The target was the transcription antitermination protein NusB from Candidatus Marinimicrobia, in a sequence that may represent only one domain. The modelled site lay mainly on helices and adjoining loops, where exposed hydrophobic side chains mingled with polar and charged ones.

Target sequence: MKSDRRKSRELALQTIYAYNMQVEGEELQKVSINEIKKNLIFGLNVKKSVAEYAEKLVDLTFADRNKINKKISKTSDNWDIDRISHVDKALLQIATAEMLNCPDVPIKVIINEALELARSFSSDESIPFINGILDGINKKWGKKARRIGELSDK

The starting binder was a nanobody of 120 residues: EVQLVESGGGLVQAGGSLRLSCAASGFTVSTYAMYWYRQAPGKEREWVAAINSGGNIKYADSVKGRFTISRDNSKNTVYLQMNSLKPEDTAVYYCNVFLVYSPLQQSFYWGQGTQVTVSS

Numbering was sequential along each chain and followed no antibody scheme. Initially, the binder's first two complementarity-determining loops, CDR1 and CDR2, surrounded target Phe42. CDR3 stretched from target Ile36 and Leu40 to a patch around Gln14, Tyr17 and Phe121, while the framework met target Val31, Glu35 and Asn39. Each candidate carried substitutions in the binder and was compared with the template, the best design up to that point. All structures and binding outcomes were computational predictions, and none was measured experimentally.

The first candidate, Ile51Leu/Leu104Pro, underperformed the starting template in silico. In CDR3, Leu104 had nestled against target Leu13, Tyr17, Val87 and Phe121, whereas proline only grazed the last three. Binder Arg45 also lost its salt bridge to target Glu35, while position 51 in CDR2 remained marginal. Proline's short, constrained ring probably covered the hydrophobic patch less well.

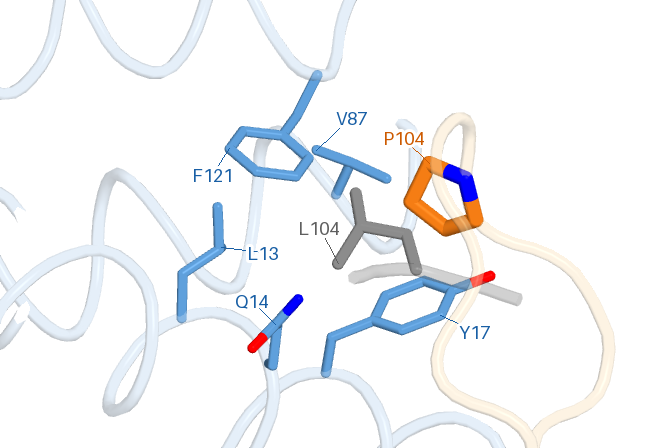
Leu104Pro is shown with target Leu13, Tyr17, Val87 and Phe121, with the old side chain gray, the new one orange and target residues blue. Here and below, any dashes link polar atoms that lie close in one sampled model; some don't hold up in repeat predictions, and the text doesn't count them.

Lys58Ile/Phe98Leu was predicted to diminish binding. CDR2 position 58 kept its contact with target Phe42. In CDR3, leucine retained target Leu40 but exchanged Ile36 for Asn39. A new hydrogen bond from binder Asn96 to target Asn39 apparently did not compensate, although neither substitution could be blamed individually.

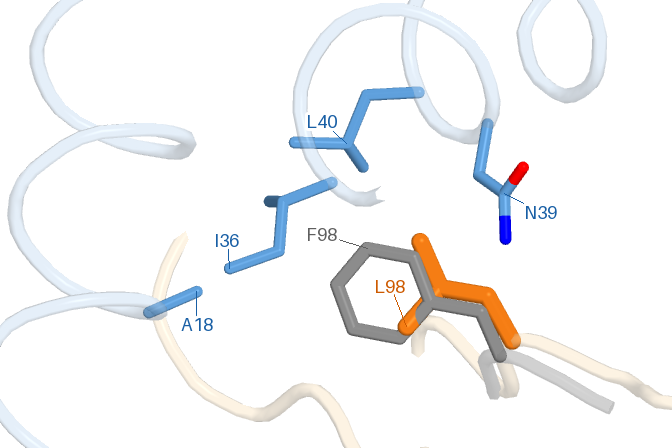
Phe98Leu is shown with target Ile36, Asn39 and Leu40.

The calculation strongly disfavored Tyr35Ser/Leu104Tyr and yielded no reliable complex. Tyr35 in CDR1 had lain against target Asn39 and Phe42 and hydrogen-bonded to the Asn39 backbone. Serine would remove most of that surface, while tyrosine might fit poorly in the patch occupied by binder Leu104.

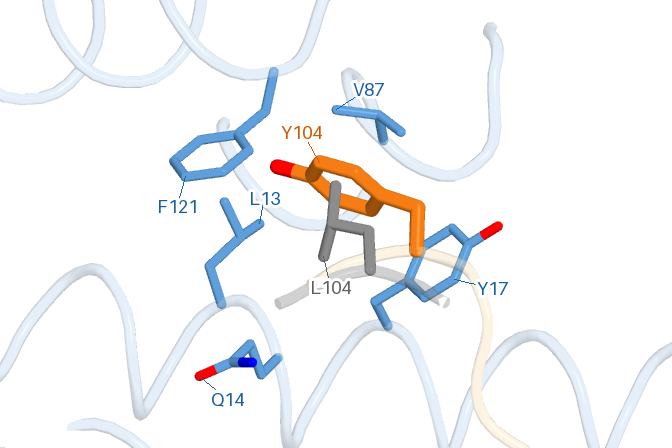
Leu104Tyr is shown among target Leu13, Tyr17, Val87 and Phe121.

Ile57Ala/Phe108Tyr underperformed by a wide margin in silico, leaving the binder's placement uncertain. Ile57 in CDR2 had only brushed target Phe42, whereas Phe108 in CDR3 had rested on target Val31 and Ile36. Burying a hydroxyl against these nonpolar residues could be costly, but shortening Ile57 might also have unsettled its loop.

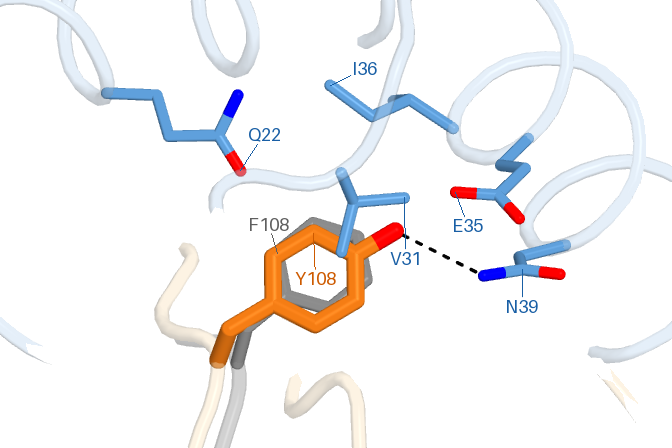
Phe108Tyr is shown near target Val31, Glu35 and Ile36.

Val100Ile/Leu104Ala, both in CDR3, was predicted to diminish binding sharply, and no dependable arrangement emerged. Val100 had made only glancing contact with target Gln14 and Leu40. Alanine would reach little of the hydrophobic patch, a plausible cause, though crowding by isoleucine could not be excluded.

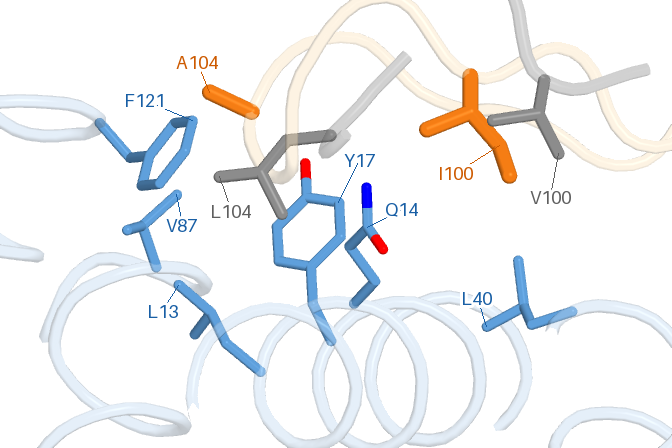
Val100Ile/Leu104Ala is shown with target Gln14, Tyr17, Leu40 and Val87.

Leu104Arg/Phe108Leu was heavily disfavored by the calculation. With no trustworthy model, only the old contacts offered clues. Arginine would bring a charge to the nonpolar surface around target Tyr17 and Val87, and leucine would cover target Val31 and Ile36 less broadly than a ring. The starting design remained the template.

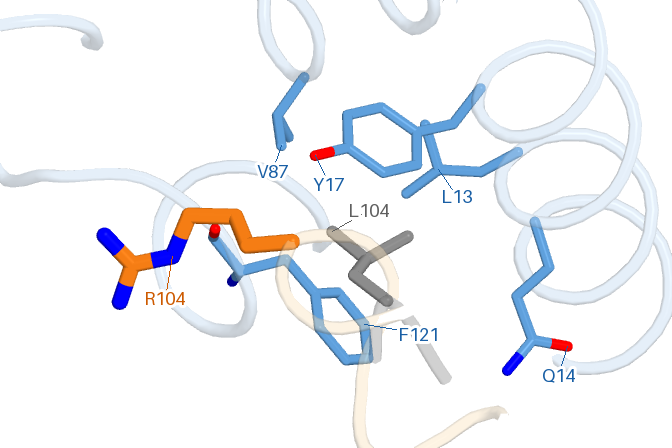
Leu104Arg is shown beside target Leu13, Tyr17, Val87 and Phe121.

Phe98Thr/Pro103Phe outperformed the starting design in silico and became the template. Threonine traded hydrophobic contacts with target Ile36 and Leu40 for a hydrogen bond to Asn39. In the same loop, Phe103 kept proline's contacts with target Gln14 and Phe121, including the backbone hydrogen bond to Gln14, and extended to Glu10 and Leu13. Binder Tyr35 and Asn96 gained hydrogen bonds, while Asn52 and Asn56 lost theirs. Both the larger ring and the polar partners for target Asn39 may have contributed.

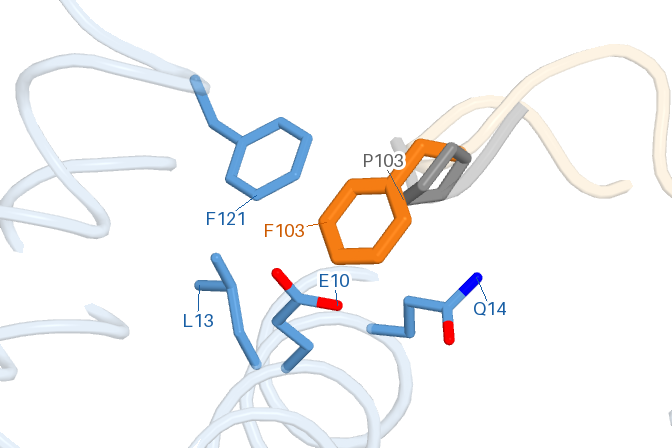
Pro103Phe is shown against target Glu10, Leu13, Gln14 and Phe121.

Asn56Arg/Gln106Val was predicted to boost binding and was carried forward. Both original residues had only skimmed the target. Arg56 in CDR2 now lay against target Phe42, and Val106 in CDR3 against target Gln14 and Leu40. Closer packing by arginine's long chain, valine's compact branch or both could explain the gain.

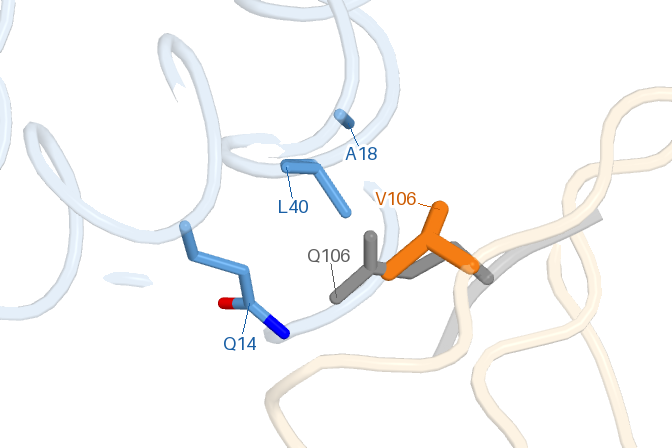
Gln106Val is shown with target Gln14, Ala18 and Leu40.

Tyr35Lys/Ala50Met greatly underperformed this template in silico and could not be placed with confidence. Tyr35 and CDR2 residue Ala50 had both bordered target Phe42, with the tyrosine also hydrogen-bonding to the backbone of target Asn39 and Gly43. A new charge, or extra bulk where alanine had fitted, may have disrupted this recess.

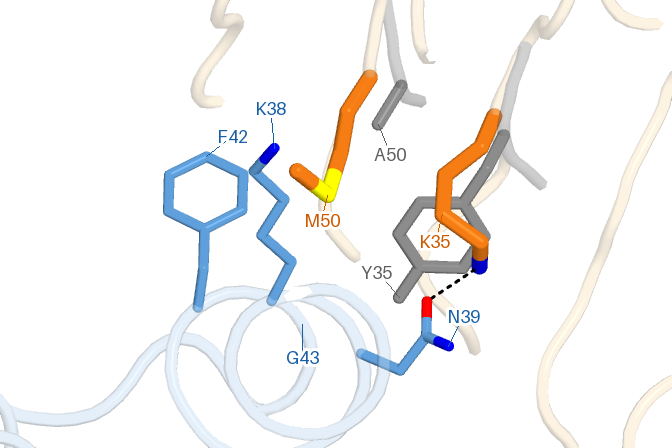
Tyr35Lys/Ala50Met is shown near target Lys38, Asn39, Phe42 and Gly43.

Tyr35Phe/Arg56Met left predicted binding essentially unchanged and was not retained. Phenylalanine gave up tyrosine's hydrogen bonds but still met target Asn39 and Phe42, and methionine replaced arginine against Phe42. Nonpolar contact thus seemed more important here than the hydroxyl or the positive charge.

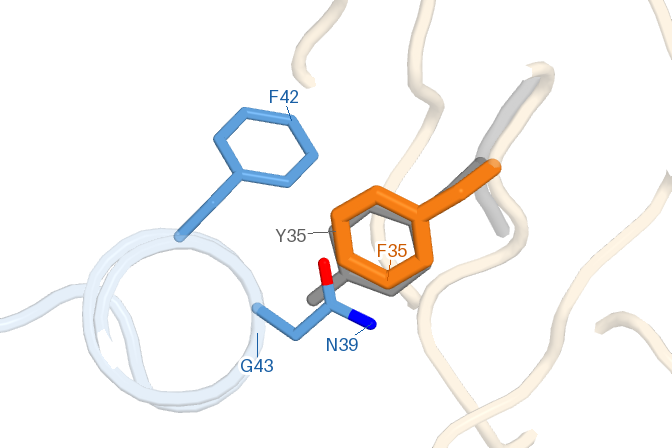
Tyr35Phe is shown with target Asn39, Phe42 and Gly43.

With Asn52Asp/Phe103Tyr, the calculation showed no clear preference, so the template stood. Asp52 in CDR2 still touched target Phe42, and binder Arg56 gained a hydrogen bond to that residue's backbone. Tyr103 bonded to the backbone of target Glu10 but lost Leu13, so polar gains may have been offset by poorer hydrophobic contact.

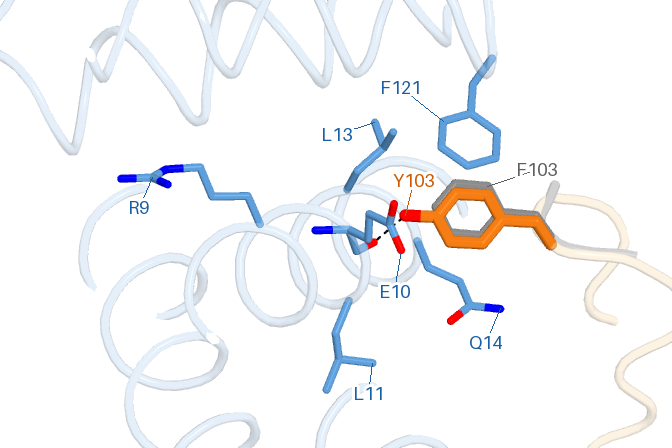
Phe103Tyr is shown among target Glu10, Leu13, Gln14 and Phe121.

Tyr35Leu/Ile57Phe performed on a par with the template in silico and was set aside. Leucine contacted target Lys38 and Asn39, surrendering Phe42 and the hydrogen bonds, while position 57 stayed peripheral. New contacts, including binder Trp47 with target Lys38, may have compensated. An aromatic ring at binder position 35 appeared dispensable in this pairing.

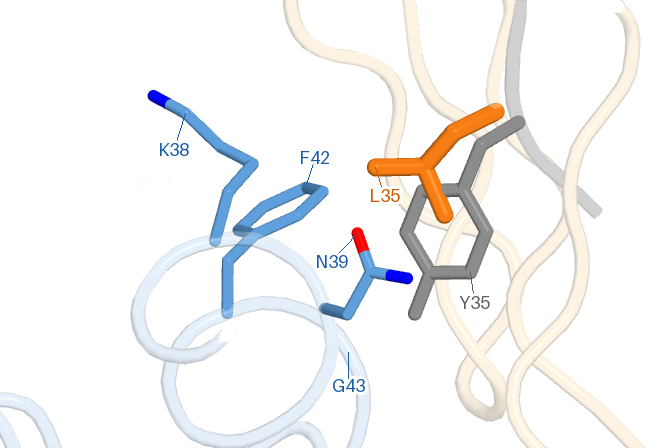
Tyr35Leu is shown beside target Lys38, Asn39, Phe42 and Gly43.

The calculation disfavored Ala50Val/Phe103Trp. Valine still reached target Phe42, but binder Ala33, Tyr35 and Asn52 all lost contact with it, suggesting that the added bulk had displaced the ring. Tryptophan lost target Leu13, but so had tyrosine without a net penalty, making that loss an incomplete explanation.

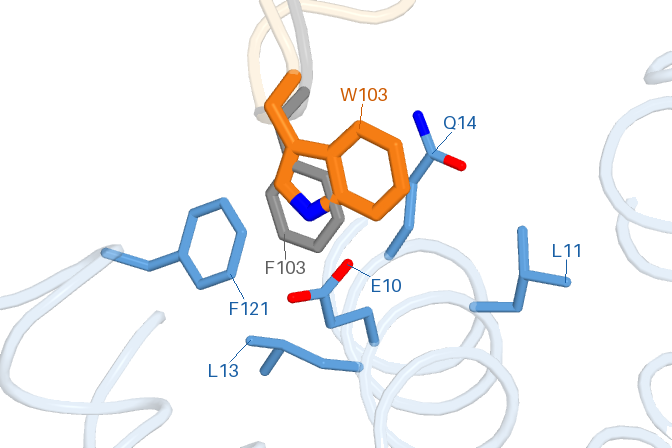
Phe103Trp is shown with target Glu10, Leu13, Gln14 and Phe121.

Asn52Asp/Lys58Glu was favored by the calculation and became the template. Both positions stayed against target Phe42, and Glu58 formed a salt bridge with target Lys38, to which the former lysine had presented a like charge. Binder Trp47 also met Lys38, while binder Arg56 engaged target Asn45 and the Phe42 backbone. Asn52Asp had previously accompanied similar Arg56 contacts without benefit, so the charge reversal was the likelier cause, although it was never tested alone.

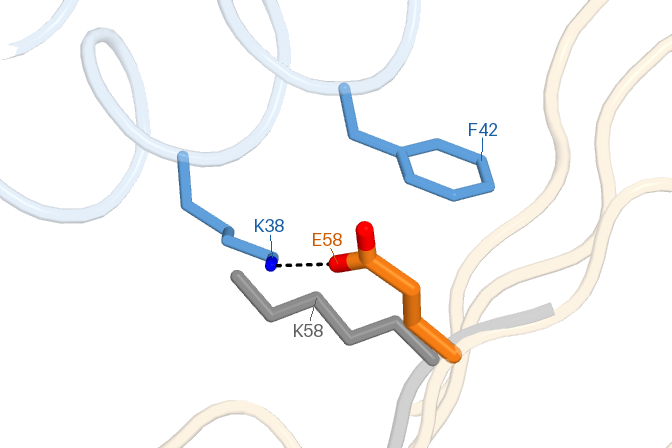
Lys58Glu is shown with target Lys38 and Phe42.

Ile51Thr/Val106Phe had little effect on predicted binding and was not adopted. Phenylalanine kept target Gln14 and added Ala18, while position 51 remained at the fringe. Binder Phe108 exchanged target Asn39 for Ala18. Position 106 appeared to have room for a ring without clearly profiting from it.

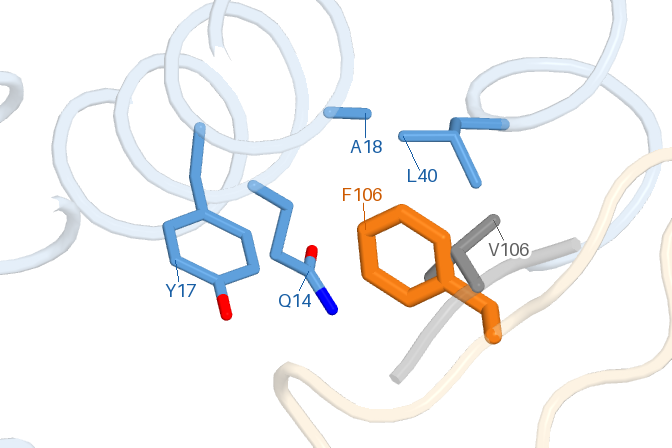
Val106Phe is shown near target Gln14, Tyr17, Ala18 and Leu40.

Arg56Asn/Val106Gln, which restored two starting residues, roughly matched the template in silico and did not replace it. Asparagine lost arginine's hydrogen bonds to target Phe42 and Asn45, and glutamine made only faint contact around target Gln14. The contacts did not explain why these losses were tolerated, and the pair's earlier advantage may have depended on the surrounding sequence.

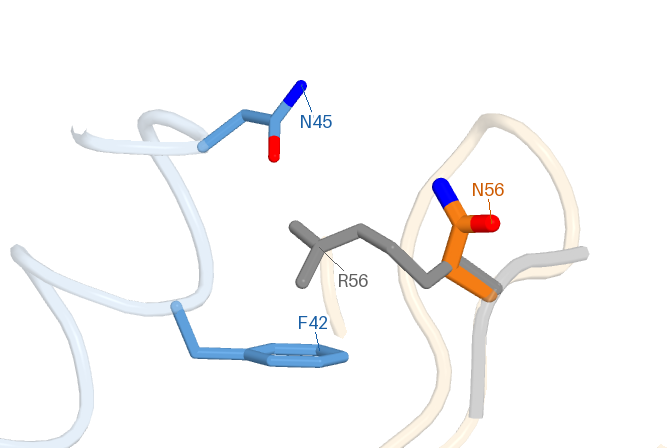
Arg56Asn is shown with target Phe42 and Asn45.

The best design overall carried Asn52Asp/Asn56Arg/Lys58Glu/Phe98Thr/Pro103Phe/Gln106Val. It far outperformed the starting nanobody in silico, and its interface was predicted with confidence.

Final sequence: EVQLVESGGGLVQAGGSLRLSCAASGFTVSTYAMYWYRQAPGKEREWVAAIDSGGRIEYADSVKGRFTISRDNSKNTVYLQMNSLKPEDTAVYYCNVTLVYSFLQVSFYWGQGTQVTVSS

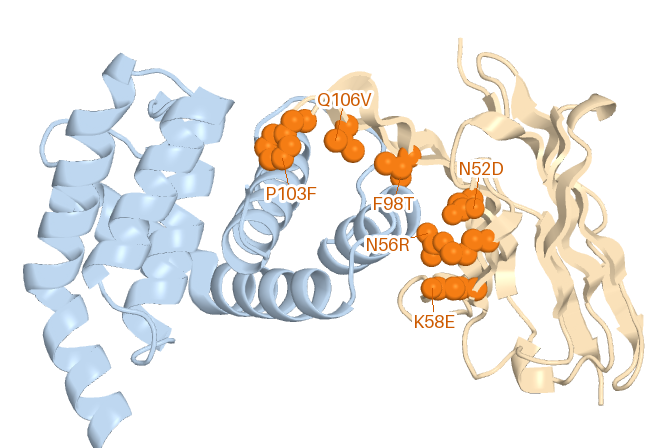
The final complex is shown with the target pale blue, the binder pale orange and the side chains that differ from the start as orange spheres.

Taken together, the predictions favored a binder with hydrophobic anchors in CDR3: Phe103 against target Leu13, Gln14 and Phe121, Leu104 against target Tyr17 and Val87, and Phe108 against target Val31 and Ile36. Around target Phe42, they favored a small residue at binder position 50 and a sizeable uncharged one at 35, where tyrosine, phenylalanine and leucine all served. Polar partners completed the interface, with binder Tyr37, Asn96 and Thr98 hydrogen-bonding to target Asn39, and binder Glu58 and Arg45 pairing with target Lys38 and Glu35, respectively. Binder positions 56 and 106 were comparatively permissive.

Because substitutions came in pairs, individual liabilities remained inferences. Within that limit, the predictions argued against replacing binder Leu104 or Phe108, placing serine or lysine at position 35, or enlarging Ala50, and they gave no reason to go beyond phenylalanine at position 103.